Scientist: Which surface of the target does this binder cover?

Colleague: A patch of helices and loops on a bacterial PIN domain-containing protein, mixing hydrophobic side chains, exposed backbone and a few charges. The 70-residue minibinder lies across it with its second and third helices. The structures and binding effects, however believable, are computed rather than measured.

Scientist: The target sequence is: MTVGPFLADTHVILWSISDDRRLSEHHRAILASEAVVFASAASAWEIAIKRSIGKLNVPDDLTTLLPKMQFQPLAVTFQHANAVGGLPHHGDPFDRLLIAQAQVEKLSILTADPHFARYDVALA

The starting binder is: MTYQEVLKAMYDKKKAEGASLRARLLKASRALLKYARDNGYSSEDALKEATEAFLKFVDDYVIPERAAEQ

Here is the predicted structure of the unmutated complex.
Amino acid sequence: MTVGPFLADTHVILWSISDDRRLSEHHRAILASEAVVFASAASAWEIAIKRSIGKLNVPDDLTTLLPKMQFQPLAVTFQHANAVGGLPHHGDPFDRLLIAQAQVEKLSILTADPHFARYDVALA
Amino acid sequence: MTYQEVLKAMYDKKKAEGASLRARLLKASRALLKYARDNGYSSEDALKEATEAFLKFVDDYVIPERAAEQ
């Protein structure tokens, strides 16, 4: 069932771009469908940081690539940022911002990370 | 085959099957990455070259094709 709209976590974005075997058939089906799938500026920021410190070897032009692969860009707003403060637990600040965005924008997160299940957010 | 030929073949095949623009682009990208890996490139080299080829394909083929269909 491909209901939307979705928000891809950073790993799903990267695995989609590289055709990584870790991208599940379920997520592959959603990404190939007509569903709206957002890619957050938070993920672009996380990727840019990891690339700059040598932890990730990806092309510089991901911000150009993602829209051409039909990911819809999702900006980070003050509302998204403020919502992070209401989240329980501790964790990766990029993941927490994605969760806040998904809650505010009513998106289902595409993720293979079971950590996201600890939050009140729809998952796919 | 060249990278552009791989991209075009899969893109056109999926278009003829009625696939959405999103599906065509994803399938074409995946076909190119598989082709590059099958021909001996490392995954990092394949990703870099495939990304450059994909961006060129979108600009040179897909955008003009869609504009012509408007």
């Amino acid at each position: 069932m491909t209901v939307g709209p979705f928000l891809a976590d950073t790993h799903v974005i990267l695995w989609s771009i590289s055709d990584d075997r870790r991208l599940s058939e379920h997520h592959r089906a959603i990404l190939a469908s007509e569903a709206v799938v957002f890619a957050s500026a938070a993920s672009a920021w996380e990727i840019a940081i990891k690339r700059s410190i040598g932890k990730l070897n990806v092309p510089d032009d991901l911000t150009t690539l993602l829209p051409k692969m039909q990911f819809q860009p999702l900006a980070v707003t003050f509302q998204h940022a403020n919502a992070v403060g209401g989240l329980p637990h501790h964790g990766d600040p990029f993941d927490r911002l994605l969760i806040a965005q998904a809650q505010v924008e009513k998106l289902s997160i595409l993720t293979a990370d079971p950590h996201f299940a600890r939050y009140d957010v729809a998952l796919a | 085959m060249t990278y552009q030929e791989v991209l075009k073949a899969m893109y056109d095949k999926k278009k003829a099957e009625g696939a959405s623009l999103r599906a065509r682009l994803l399938k074409a990208s995946r076909a190119l990455l598989k082709y590059a890996r099958d021909n001996g490139y490392s995954s990092e080299d394949a990703l870099k070259e495939a990304t450059e080829a994909f961006l060129k394909f979108v600009d040179d083929y897909v955008i003009p094709e869609r504009a012509a269909e408007q």

Each round is compared with the reference, the best design so far. Binder Leu21 and Leu25, in the second helix, both rest against target Gln70. Would I regret ordering Leu21Ala/Leu25His?

Colleague: Probably; predicted binding gets worse, and no reliable bound arrangement emerges. Shortening one leucine and making the other polar may uncover Gln70, though either could be responsible.

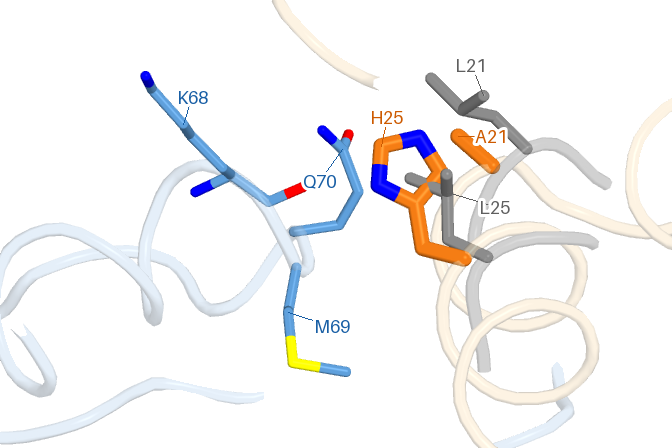
Leu21Ala/Leu25His beside target Lys68, Met69 and Gln70, with old side chains gray, new ones orange and target residues blue. Here and below, any dashes link polar atoms that lie close in one sampled model; the text follows the consensus of the predictions, so the two can differ.

Scientist: Binder loop residue Ser20 touches target Glu34, while second-helix Arg37 hydrogen-bonds to the target's Ser18 backbone and pairs with its Asp19. Characterise the outcome of Ser20Glu/Arg37Gln.

Colleague: Severely impaired binding is predicted, with the binder's placement uncertain. Glutamate may repel target Glu34, and glutamine cannot keep the salt bridge.

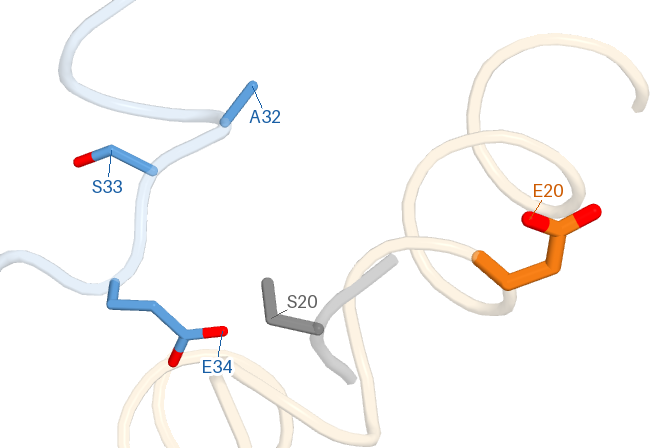
Ser20Glu, overlaid on the reference pose, near target Ala32, Ser33 and Glu34.

Scientist: Binder Arg30, in the second helix, forms a salt bridge with target Asp19 but also lies against target Arg28. Say we engineer in Arg30Met. Gain, loss, or no real change?

Colleague: A large predicted loss, without a dependable pose. Methionine removes the like-charge pairing, but also any polar bonding, which this site seems to need.

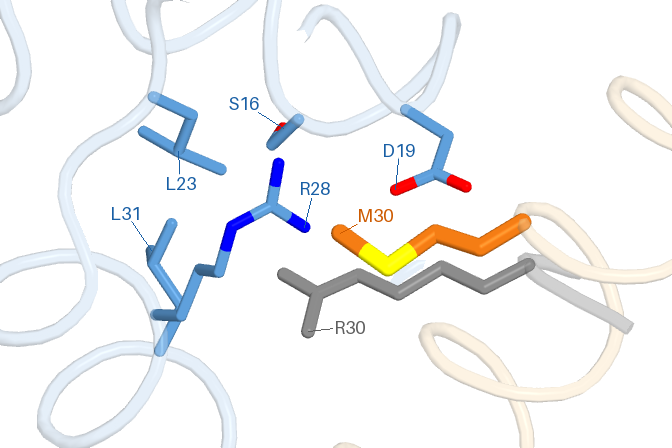
Arg30Met among target Ser16, Asp19 and Arg28.

Scientist: Binder Arg22, early in the second helix, hydrogen-bonds to the backbone of target Leu31 and Gln70. Binder Leu25 touches that Gln70, and third-helix Glu44 grazes target Asn57. Does Arg22Asp/Leu25Met/Glu44Leu outperform the reference?

Colleague: No, it is predicted to underperform badly, and its contacts are unresolved. A short, acidic aspartate cannot donate arginine's hydrogen bonds, so I suspect it most, though it isn't isolated.

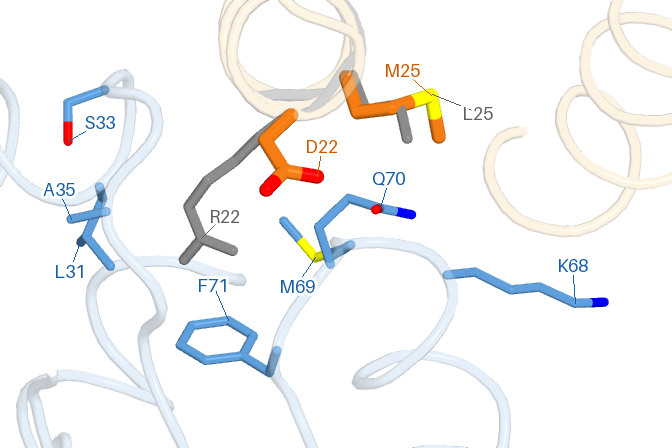
Arg22Asp/Leu25Met, overlaid on the reference pose, near target Leu31, Met69 and Gln70.

Scientist: Binder Asp59, in the third helix, forms a salt bridge with target Lys68. Would Asp59Glu be expected to raise or lower binding?

Colleague: Lower it, most likely. No trustworthy pose shows why. The charge is the same, so the extra length and flexibility may suit the pairing less well.

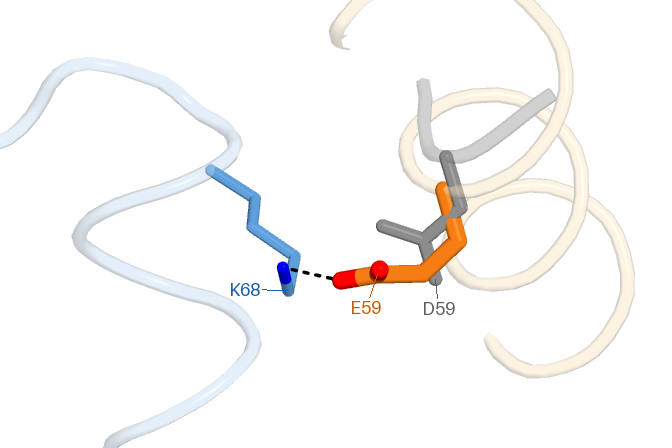
Asp59Glu beside target Lys68.

Scientist: Binder Ala23 touches target Ala32, binder Arg30 pairs with target Asp19, and binder Phe54, in the third helix, covers target Leu65, Lys68 and Met69. In your opinion, does Ala23Leu/Arg30Tyr/Phe54Tyr push affinity up or down?

Colleague: Far down, by prediction, with no convincing fit. Added bulk, the missing salt bridge or a hydroxyl against hydrophobic surface could each contribute.

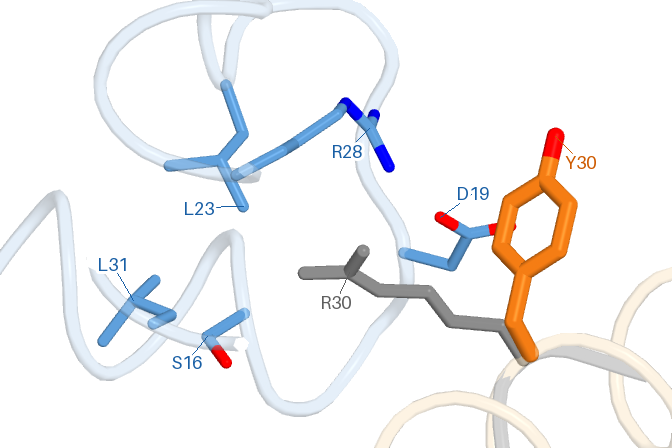
Arg30Tyr, overlaid on the reference pose, near target Ser16, Asp19 and Arg28.

Scientist: Binder Leu47, in the third helix, leans on target Ser18 and Pro59. Is Leu47Val something I'd regret ordering?

Colleague: Not really; predicted binding is about the same. The shorter valine makes no lasting target contact, suggesting that leucine's packing adds little here. The starting design remains the reference.

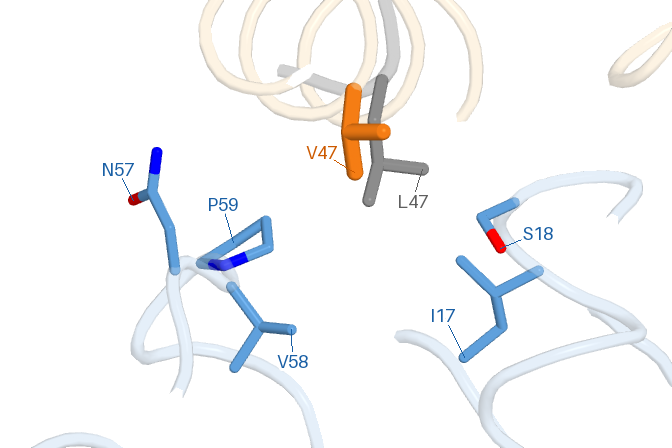
Leu47Val near target Ser18, Val58 and Pro59.

Scientist: Back to binder Arg30, beside target Asp19 and Arg28. How would you characterise Arg30His?

Colleague: Greatly improved predicted binding, and it becomes the reference. Histidine hydrogen-bonds to the target's Ser16 backbone and still touches its Asp19, while binder Leu25 gains contact with target Met69. Being mostly neutral, histidine probably eases repulsion from target Arg28 while supplying a polar bond that methionine cannot, at a shorter reach than tyrosine.

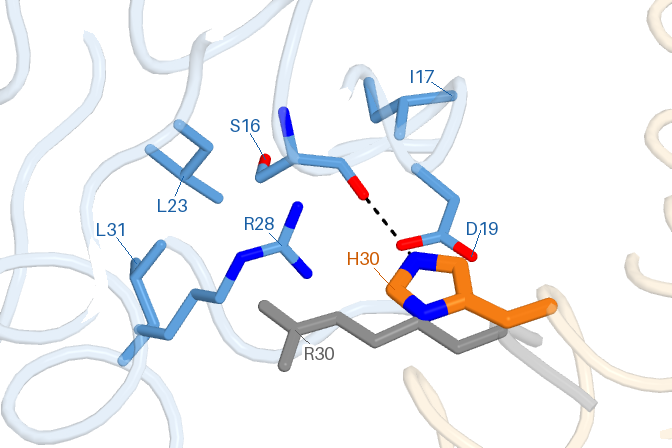
Arg30His among target Ser16, Asp19 and Arg28.

Scientist: Binder Glu65, late in the third helix, has no persistent target contact. Say we introduce Glu65Val. Gain, loss, or no real change?

Colleague: No real change is predicted, so it isn't kept. Valine also stays clear of the target, which probably explains that. Binder Arg22 picks up packing against target Leu31, to no evident benefit.

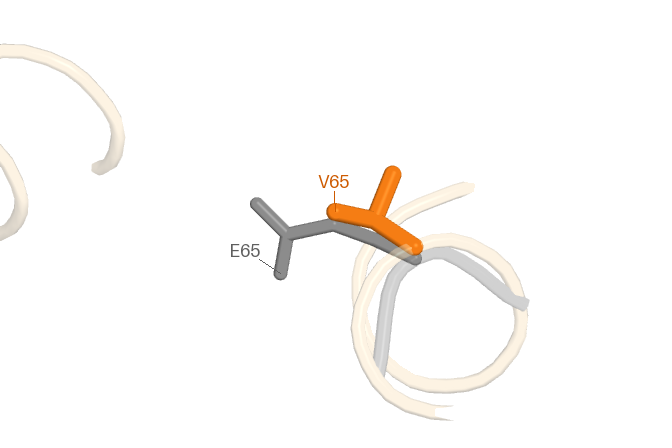
Glu65Val, with no target residue near enough to draw.

Scientist: Binder Arg22 now bonds to the backbone of target Leu31, Ser33, Ala35 and Gln70. Binder His30 bonds to target Ser16, and binder Leu47 touches target Pro59. Does Arg22Leu/His30Tyr/Leu47Met outperform the reference?

Colleague: No, its computed binding is far poorer, with no settled placement. Leucine's side chain cannot hydrogen-bond, and tyrosine may be too long to stand in for histidine, but the effects can't be separated.

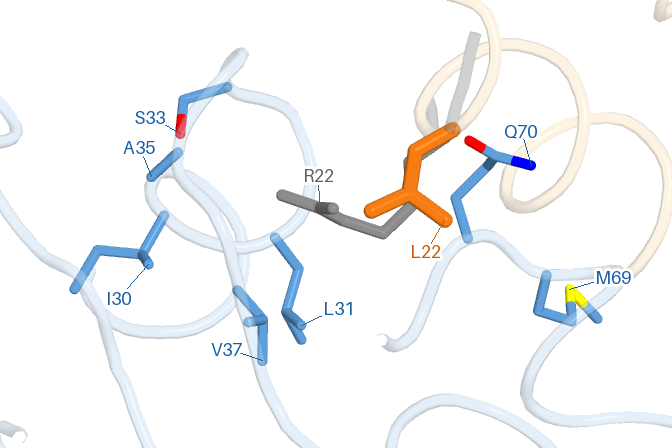
Arg22Leu, overlaid on the reference pose, near target Leu31, Ser33, Ala35 and Gln70.

Scientist: Binder Leu33, in the second helix, rests on target Ser18, and third-helix Lys48 just brushes target Pro59. Would Leu33Gln/Lys48Met be expected to raise or lower binding?

Colleague: Raise it, most likely, and both replacements carry forward. Glutamine hydrogen-bonds to the target's Ile17 backbone, while methionine lies along target Asn57, Val58 and Pro59. The gain could come from the polar bond, the loop packing or both.

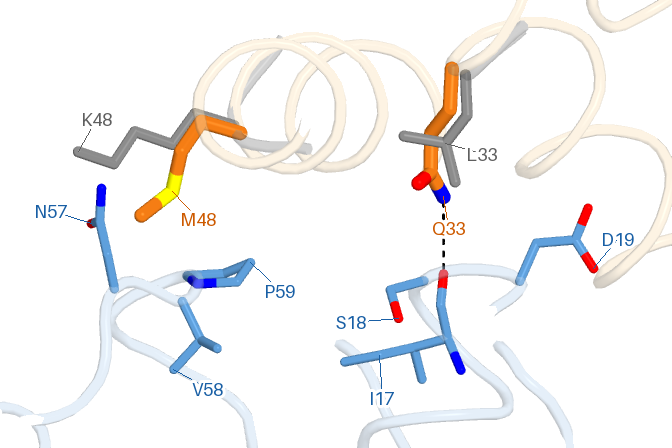
Leu33Gln/Lys48Met near target Ile17, Ser18, Asn57, Val58 and Pro59.

Scientist: Binder His30 bonds to target Ser16, binder Met48 lines that loop, and third-helix Thr51 touches target Pro59 and Leu65. I'd welcome your opinion on whether His30Gln/Met48Lys/Thr51Ile moves affinity up or down.

Colleague: Sharply down, in the prediction. Glutamine keeps histidine's contacts, lysine retains only target Pro59, and isoleucine adds target Leu62, while binder Leu55 loses target Thr64. These modest shifts don't explain so large a drop.

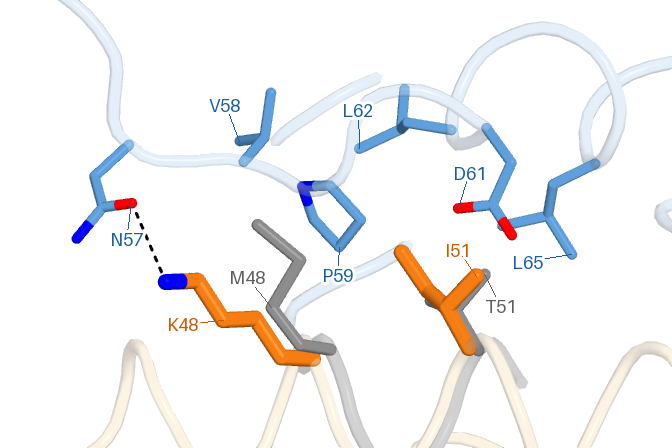
Met48Lys/Thr51Ile near target Pro59, Leu62 and Leu65.

Scientist: Binder Ala23, in the second helix, sits against target Ala32. Would I regret ordering Ala23Asp?

Colleague: Not really; expected binding is essentially unchanged, and the reference stays. Aspartate still touches Ala32, and binder Arg22 gains a bond to the target's Ile30 backbone. The site appears to tolerate a small charged residue.

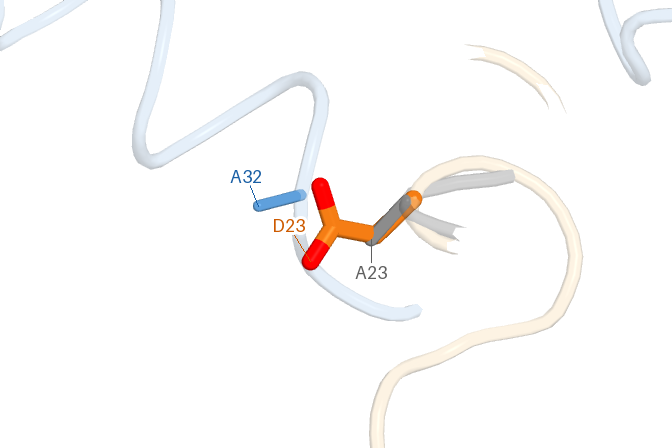
Ala23Asp beside target Ala32.

Scientist: Binder Arg22 holds its backbone bonds, binder Leu25 skims target Lys68, Met69 and Gln70, and neighbouring Leu26 presses on that Met69. Characterise Arg22Glu/Leu25Arg/Leu26Met.

Colleague: Heavily impaired predicted binding, with no credible pose. Glutamate cannot donate hydrogen bonds to backbone carbonyls, and the new arginine might repel target Lys68. Losing binder Arg22 again accompanies a steep fall, though always alongside other replacements.

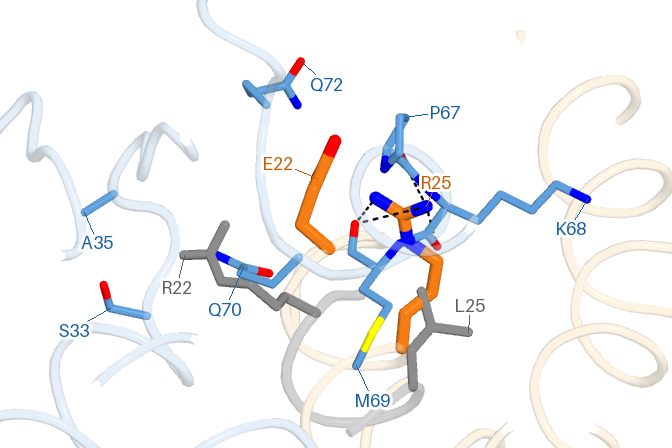
Arg22Glu/Leu25Arg near target Ser33, Ala35, Lys68 and Gln70.

Scientist: Binder Ser20 now bonds to the backbone of target Ala32 and Ser33, binder Ala23 touches that Ala32, and binder Phe54 covers target Leu65, Lys68 and Met69. Say we build Ser20His/Ala23Tyr/Phe54Ile. Gain, loss, or neither?

Colleague: A large computed loss, leaving the contacts uncertain. Rings replacing two small residues may crowd the target around Ala32, though the isoleucine could contribute too.

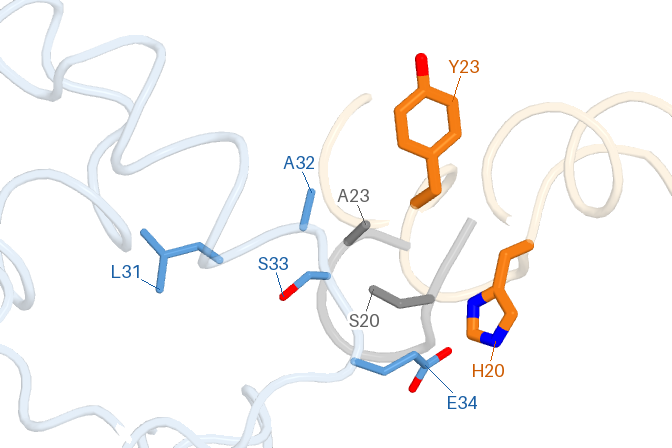
Ser20His/Ala23Tyr, overlaid on the reference pose, near target Ala32, Ser33 and Glu34.

Scientist: Binder Ala23 and Phe54 have those same contacts, and binder Met48 lines target Asn57 through Pro59. Does Ala23Asp/Met48Lys/Phe54Ala outperform the reference?

Colleague: Yes, it is predicted to, and it becomes the reference. Aspartate keeps target Ala32, lysine touches only target Pro59, and alanine scarcely reaches target Leu65. Elsewhere, binder Arg22 bonds to the target's Ile30 backbone, and binder Leu26 and Thr51 gain target Ile17 and Asp61 respectively, while binder Glu44 loses a hydrogen bond to target Asn57. Removing the ring may let the helices settle differently, but no single replacement can take the credit.

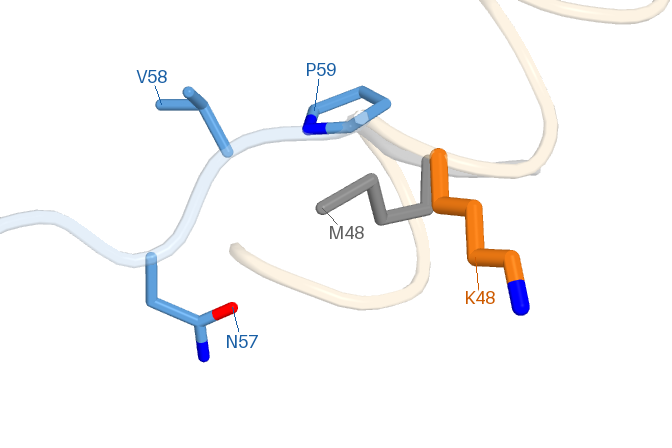
Met48Lys beside target Asn57, Val58 and Pro59.

Scientist: Binder Ala16, in the first helix, has no stable target contact. Binder Glu44 touches target Asn57, and third-helix Leu55 nestles among target Asp61, Thr64, Leu65 and Lys68. Should Ala16Lys/Glu44Asp/Leu55Ile raise or lower binding?

Colleague: Neither; predicted binding stays about level, so the reference stands. Lysine makes no lasting contact, aspartate hydrogen-bonds to target Asn57, and isoleucine keeps leucine's partners. The replacements at the interface are conservative, which may be why little changes.

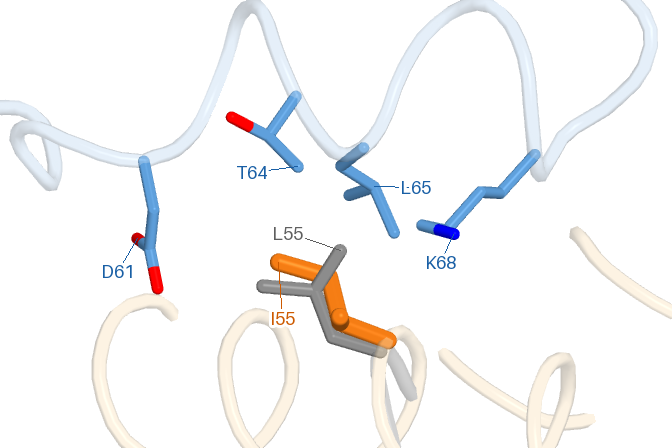
Leu55Ile among target Asp61, Thr64, Leu65 and Lys68.

Scientist: Which design comes out best overall?

Colleague: The one carrying Ala23Asp/Arg30His/Leu33Gln/Phe54Ala, with position 48 back at lysine. It has a confidently modelled interface and is predicted to bind far better than the start. Its sequence is: MTYQEVLKAMYDKKKAEGASLRDRLLKASHALQKYARDNGYSSEDALKEATEAALKFVDDYVIPERAAEQ

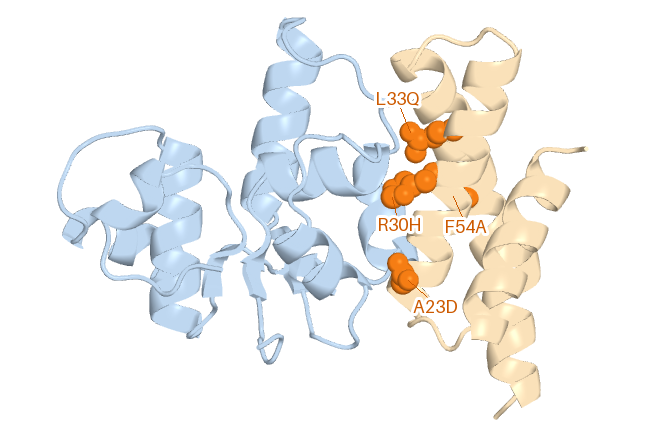
The whole final complex, with the target pale blue, the binder pale orange and side chains that differ from the start as orange spheres.

Scientist: So what does this target want from a binder?

Colleague: The predictions favor second-helix side chains that hydrogen-bond to exposed target backbone. Binder Arg22 reaches target Ile30, Leu31, Ser33, Ala35 and Gln70, binder His30 reaches target Ser16, and binder Gln33 reaches target Ile17. Histidine has the clearest support, since it helps as a lone replacement.

Around these, they favor moderately sized packing residues: binder Leu21, Leu25 and Leu26 over target Met69 and Gln70, and binder Thr51 and Leu55 around target Leu65. Binder positions 20 and 23 seem best kept small, position 54 needs no aromatic ring, and aspartate at 59 suits target Lys68 better than glutamate.

They disfavor methionine at binder position 30 and, on evidence from combined replacements only, tyrosine there, losing Arg22, or putting bulk near target Ala32. Extra contact alone is no guarantee of better predicted binding.